# Designing a nanobody against NlpE

The target is the copper resistance protein NlpE from Bizionia arctica, possibly a single domain of it.

Target sequence: MLIGILFISCDKNDDEPSDCGCNSETNYTITETDSLIGKIYYRSQNSTYNNLYSIIYKEVQYSNSSTFMIVCNEDFLNNEFEDIKNSGESVEVKFSGDLKSICEKPNGPADISYYRIILTSIERL

Starting nanobody, numbered sequentially along the chain: QVQLQESGGGSVQAGGSLKLSCAASGRTLSTYAVGWFRQAPGQDREFVATIDRFEGTDYADSVKGRFTISRDNAKNTGYLQMNSLKPEDTAVYYCAAWTPRSGGDRNSADYWGQGTQVTVSS

Here is the predicted structure of the unmutated complex.
Amino acid sequence: MLIGILFISCDKNDDEPSDCGCNSETNYTITETDSLIGKIYYRSQNSTYNNLYSIIYKEVQYSNSSTFMIVCNEDFLNNEFEDIKNSGESVEVKFSGDLKSICEKPNGPADISYYRIILTSIERL
Amino acid sequence: QVQLQESGGGSVQAGGSLKLSCAASGRTLSTYAVGWFRQAPGQDREFVATIDRFEGTDYADSVKGRFTISRDNAKNTGYLQMNSLKPEDTAVYYCAAWTPRSGGDRNSADYWGQGTQVTVSS
Repeated sequence: MLIGILFISCDKNDDEPSDCGCNSETNYTITETDSLIGKIYYRSQNSTYNNLYSIIYKEVQYSNSSTFMIVCNEDFLNNEFEDIKNSGESVEVKFSGDLKSICEKPNGPADISYYRIILTSIERL
Repeated sequence: QVQLQESGGGSVQAGGSLKLSCAASGRTLSTYAVGWFRQAPGQDREFVATIDRFEGTDYADSVKGRFTISRDNAKNTGYLQMNSLKPEDTAVYYCAAWTPRSGGDRNSADYWGQGTQVTVSS
């Protein structure tokens, strides 16, 4: 007579995607083949999302609007941008990544669009 | 390369609304900025609105709050919703597209549609 004991684990998966932020669905993908050029800077003081890197992108210079992409995966930068963190300067980068919806729009000009970005490549120019 | 075809023009009374469409063929619009311009008889072509690939928008002061530009990349189409129309909005409306590049001028779009007439009567 064999008696089997079945143990069932009731672990629930807590990794459901959020409606916004770095764990949300991707709105746009910038592929490495079609990398874009923007300016990376460090956000400091008096701003929502302080102490994070962000990339400013402007597709065509005729427009007054700009797109700010607040970096999600800052470990990807491998400390290669510590100099601009301290100086407050910005530098040109060639980059690719996945854009996610922002949860809370920072205070600022109405002409600025915000996203979060998970970088897949970045190169200082 | 890309061909742009406007539609949705016509005649309306002042205070009315129209929605213009700009259907693209040949290539997908997903990597282009899209815009609208207009030209009344005897006047220079004037900027109306633009939308970039990430849906950032810009508007001429004369249409802010009344016009809304949008895009649907799945349908390869741009749109201009025009509300609270005035007789001075009467013009031929042109769709335009820009390839990604630095240093572009509003009046130097890479591709243009043939235009669609909008007439607003008082």

All structures and binding effects here are inferred by computation, and none has been measured.

Trial 1. With F54I+R106M, the design ranks worse than the template, our best design so far. The binder's Phe54, in CDR2, rests among the target's Tyr28, Ile30, Leu36, Tyr57, Met69, Leu99 and Tyr115, with a backbone hydrogen bond to Tyr115. Arg106, in CDR3, only grazes target Tyr62. The variant has no reliable pose. Isoleucine may fill this hydrophobic patch less well than a flat ring, though the two substitutions cannot be separated.

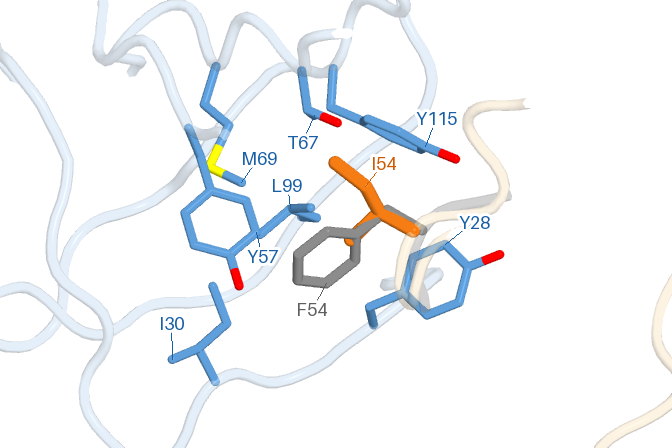
F54I laid onto the earlier pose near target Tyr28, Tyr57 and Tyr115, with the old side chain gray, the new one orange and target residues blue. Throughout, dashed lines are the polar contacts of just the one model drawn; some don't hold up in repeat predictions, and the text doesn't count them.

Trial 2. R101K leaves predicted affinity about the same. Neither arginine nor lysine at this CDR3 position keeps a steady contact with the target, and the charge is conserved. The template stays.

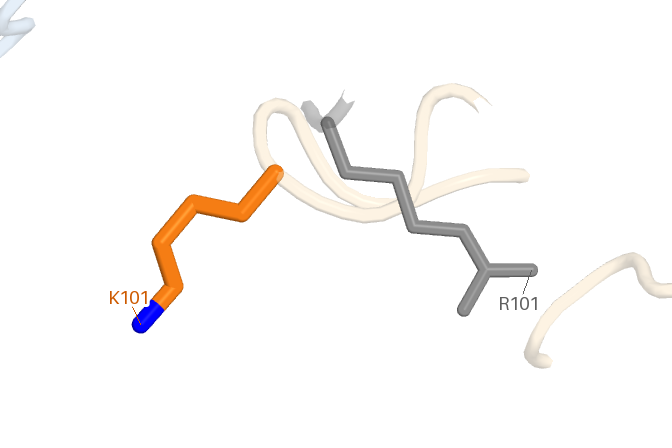
R101K, with no target residue close enough to be drawn.

Trial 3. Predicted affinity rises with Y32R+G103R, which becomes the template. In CDR1, Tyr32 brushes target Glu59, while its replacement has no lasting contact. In CDR3, position 103 just reaches target Gln61 before and after. Elsewhere, binder Arg101 settles against target Ser35, and binder Ala33 loses its backbone hydrogen bond to Glu59. Added positive charge may suit this acidic target, but the contacts offer no clear explanation.

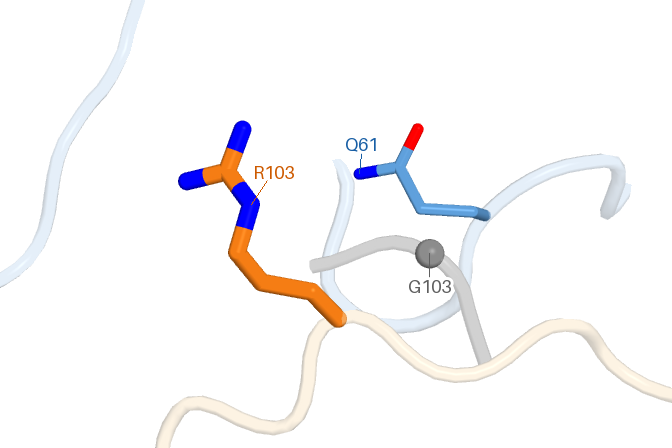
G103R beside target Gln61.

Trial 4. F54Y+S102F ranks far worse, and we discard it. Tyrosine adds a hydroxyl to the ring in the hydrophobic patch, while phenylalanine replaces a small CDR3 serine that skims target Glu59. No dependable pose emerges. Burying the hydroxyl could be costly, as could the extra bulk at 102.

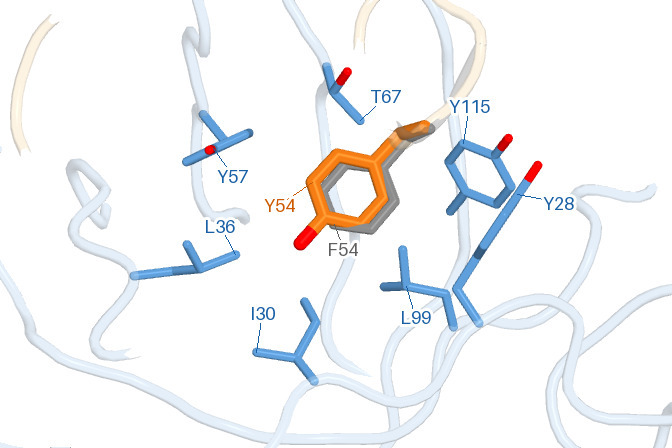
F54Y laid onto the earlier pose, near target Tyr28, Leu36, Tyr57 and Leu99.

Trial 5. For F54Q, predicted affinity is far lower. The model can no longer place the binder with confidence, and here position 54 alone is responsible. A flexible, polar amide is presumably a poor substitute for a ring among the target's aromatic and aliphatic side chains. We keep Phe54.

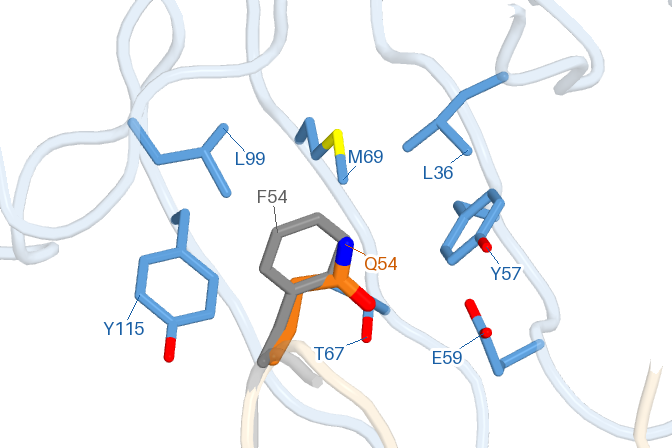
F54Q laid onto the earlier pose, near target Leu36, Tyr57, Met69 and Tyr115.

Trial 6. G56Q is predicted to impair binding severely. Gly56, in CDR2, lightly touches the target's Ser65 and Ser113, and with glutamine the pose becomes uncertain. Glycine may allow a close approach, or a loop shape that other residues adopt less easily. It stays in the template.

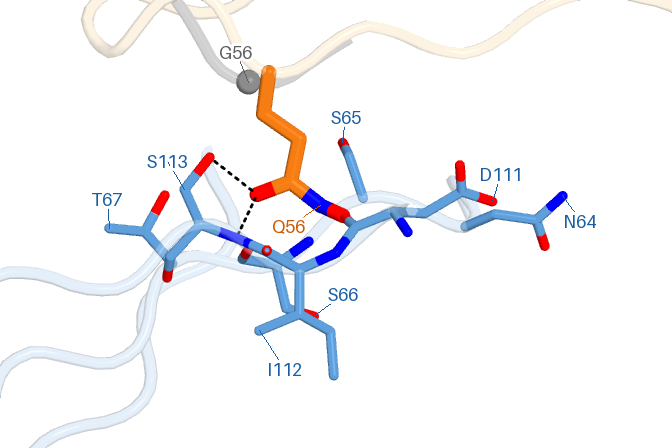
G56Q near target Ser65, Thr67 and Ser113.

Trial 7. G104I is predicted to improve binding, and we carry it forward. Gly104, in CDR3, makes a backbone-to-backbone hydrogen bond with target Gln61. Isoleucine keeps it, adds another with Glu59, and lies against Glu59 and Val60. Its branched side chain favors an extended backbone, which may help this pairing while covering nonpolar surface.

Other contacts shift too. Binder Arg53 gains contact with target Leu36 and a backbone hydrogen bond to Glu59, while binder Asp52 comes close to the like charge of Glu59. The binder's Asp58 and Trp98 let go of target Asn64 and Val60, respectively.

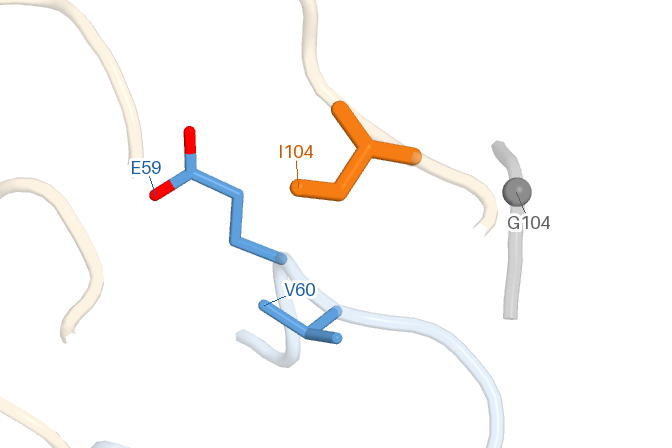
G104I beside target Glu59 and Val60.

Trial 8. Predicted affinity falls sharply with D52Q+F54W, so the template stands. Asp52, in CDR2, sits against target Glu59, and a neutral amide should ease their repulsion. Tryptophan, however, brings a larger ring to the patch that Phe54 occupies. It may not fit, but with two substitutions and no trustworthy pose, the cause remains open.

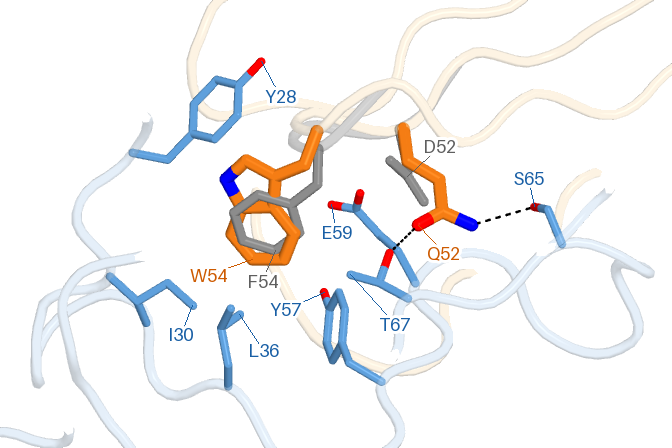
D52Q+F54W with target residues including Tyr28, Leu36, Tyr57 and Glu59.

Trial 9. The pair R53L+E55P ranks far worse and is dropped. In CDR2, Arg53 leans on target Leu36 and holds Glu59 through a salt bridge and a backbone hydrogen bond, while Glu55 hydrogen-bonds to target Tyr28. The variant finds no convincing pose. Neither new side chain can make those polar interactions, and proline may also distort the loop.

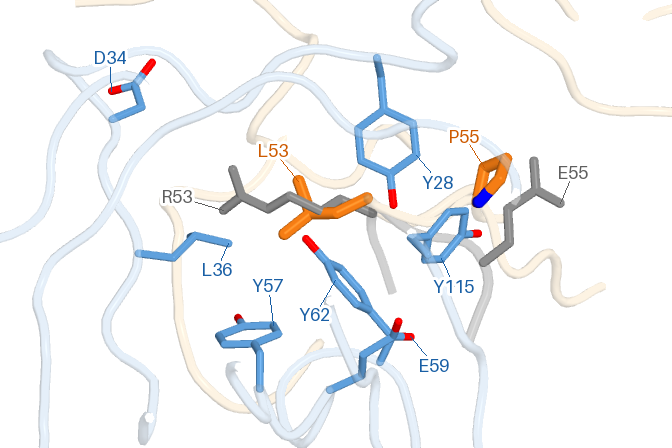
R53L+E55P near target Tyr28, Leu36 and Glu59.

Trial 10. With A33K+G56L, predicted affinity is much lower, and neither is kept. Ala33, in CDR1, has only marginal contact with target Glu59, as Gly56 does with the target's serines. Lysine could in principle pair with Glu59, but the complex is not reliably modelled. Losing the glycine may be explanation enough, as in trial 6.

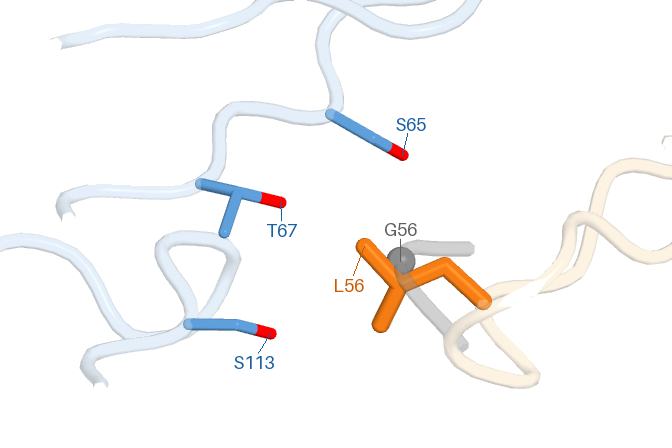
G56L near target Ser65, Thr67 and Ser113.

Trial 11. R53S+D105S brings a steep fall in predicted affinity, and the template is unchanged. Ser53 still hydrogen-bonds to target Glu59, but the salt bridge and the contact with Leu36 are gone. In CDR3, Asp105 grazes target Gln61, and Ser105 grazes both Gln61 and Tyr62. Binder Ser102 also loses a hydrogen bond to the backbone of target Ile37, while binder Asp58 regains contact with target Asn64. The loss of Arg53 is the likelier cause, though it is not tested alone.

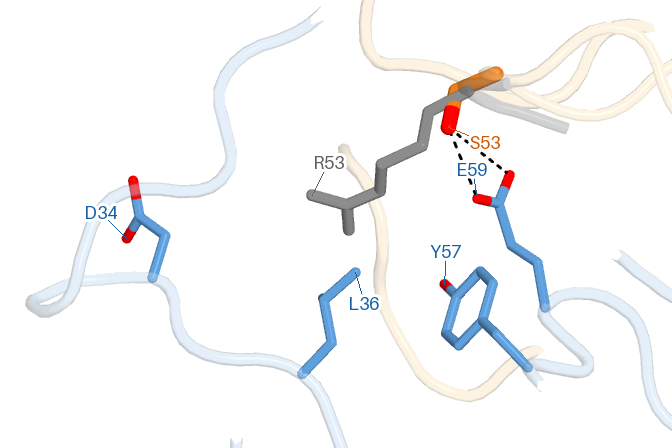
R53S near target Asp34, Leu36, Tyr57 and Glu59.

Trial 12. S102H+R103K ranks worse, so we set it aside. In the current template, Ser102 nestles against target Leu36 and Ile37 and hydrogen-bonds to the Ile37 backbone. Histidine keeps only the packing against Ile37. Arg103 now forms a salt bridge with target Glu92, whereas lysine rests on Gln61 instead. Binder Arg53 also trades its bonds to Glu59 for a salt bridge with target Asp34, and Phe54 stops packing against Tyr115. The disturbance appears to spread from CDR3 into CDR2.

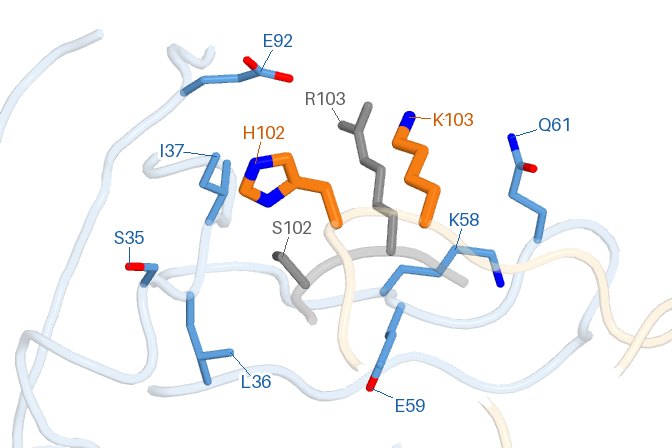
S102H+R103K near target Leu36, Ile37, Gln61 and Glu92.

Trial 13. D58Y is predicted to impair binding greatly and is not retained. Asp58, in CDR2, lies against Ser63 in a polar target loop, and tyrosine leaves the pose unresolved. The ring may be too bulky here, although that modest contact hardly explains so large an effect.

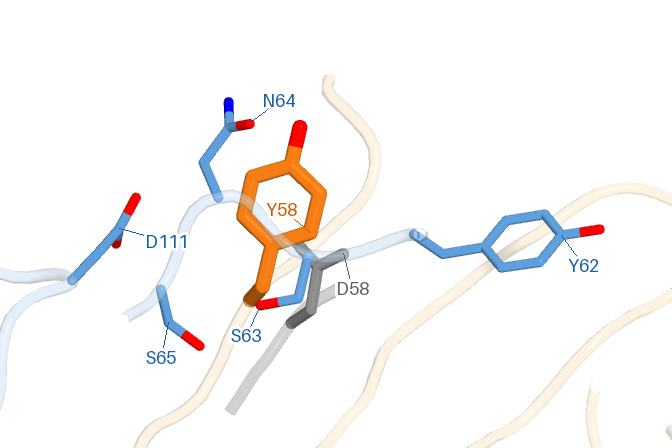
D58Y near target Tyr62, Ser63, Asn64 and Ser65.

Trial 14. Predicted affinity is lower with E55I. The binder gives up its hydrogen bond to target Tyr28 for glancing contacts with Tyr28, Ser113 and Tyr115, and its Arg53 slips off target Leu36. This edge of the hydrophobic patch seems to prefer a polar partner, so Glu55 stays.

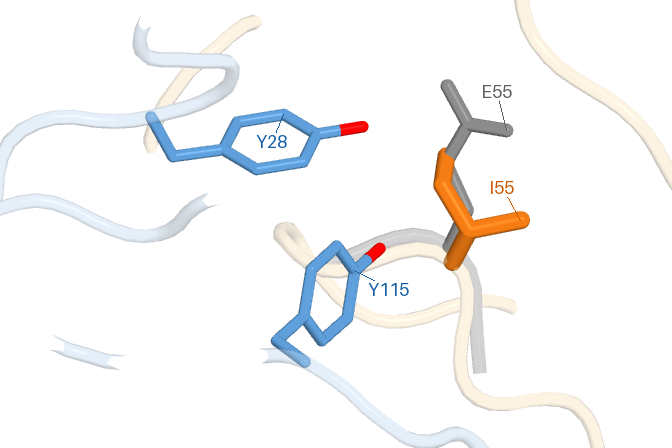
E55I beside target Tyr28 and Tyr115.

Trial 15. D105Y+R106L ranks better and becomes the template. Where Asp105 hardly reaches target Gln61, tyrosine lies against both Gln61 and Tyr62. Where Arg106 skims target Val60, leucine packs against it. Both plausibly cover more of this target loop, extending the contact made by binder Ile104, but we cannot apportion the credit.

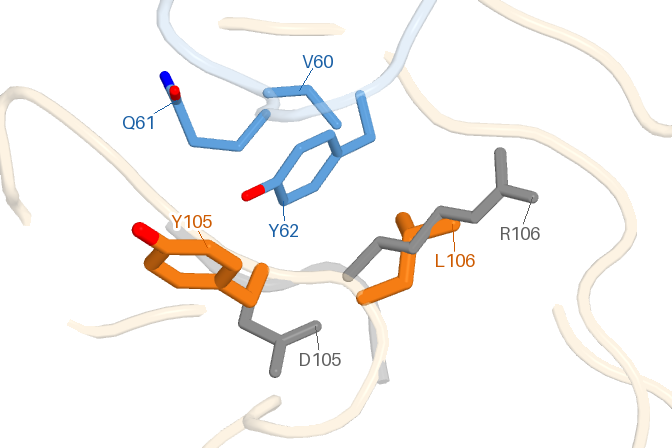
D105Y+R106L beside target Val60, Gln61 and Tyr62.

Trial 16. With G56H, predicted affinity falls steeply, and glycine is retained. In place of glycine's light touch, histidine presses against target Ser65, Ser66, Ile112 and Ser113. It hydrogen-bonds to the backbones of Ser66, Asp111 and Ser113, and to the Ser113 side chain. These added contacts do not explain the result. As with glutamine and leucine, the cost may lie in crowding or loop strain.

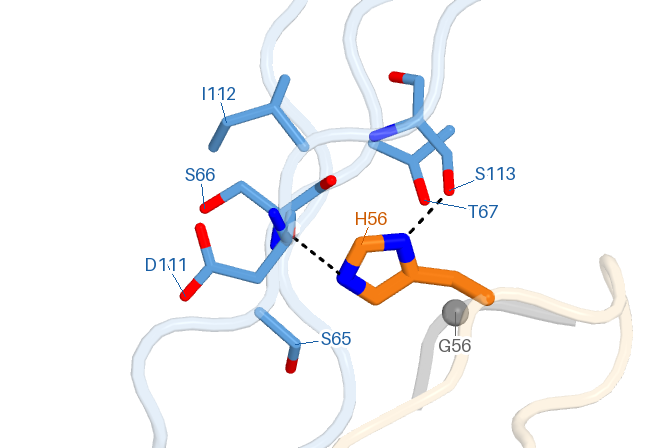
G56H near target Ser65, Ser66, Asp111, Ile112 and Ser113.

The best design is the template from trial 15, carrying Y32R+G103R+G104I+D105Y+R106L. It ranks far better than the start, and its interface is predicted with confidence.

Final sequence: QVQLQESGGGSVQAGGSLKLSCAASGRTLSTRAVGWFRQAPGQDREFVATIDRFEGTDYADSVKGRFTISRDNAKNTGYLQMNSLKPEDTAVYYCAAWTPRSRIYLNSADYWGQGTQVTVSS

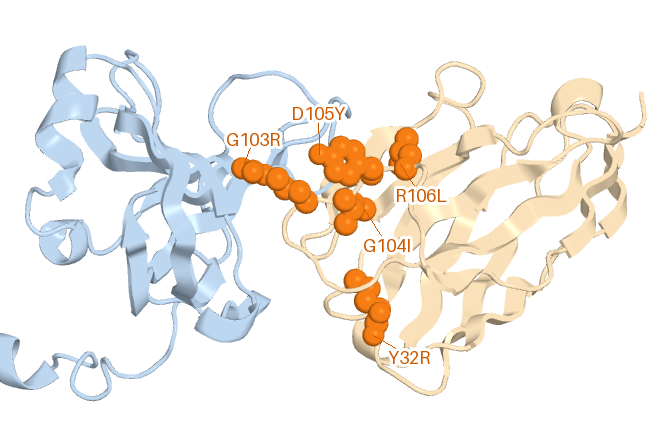
The final complex, with the target pale blue, the binder pale orange and side chains that differ from the start as orange spheres.

So what does this target want? In CDR2, the predictions favor Phe54 in the hydrophobic patch around the target's Tyr28, Leu36, Tyr57 and Tyr115. Around it, they favor Arg53 to pair with target Glu59, Glu55 to hydrogen-bond to target Tyr28, glycine at 56 and aspartate over tyrosine at 58.

In CDR3, they favor a small Ser102 that bonds to the target's Ile37 backbone and Arg103 reaching target Glu92, although these preferences rest on paired substitutions. Ile104 pairs its backbone with target Glu59 and Gln61, and together with Tyr105 and Leu106 it supplies the largely nonpolar side chains that cover the target from Glu59 to Tyr62.

The predictions argue against replacing Phe54, adding a side chain at 56, or giving up the polar interactions at 53 and 55, even when a substitution appears to offer new contacts.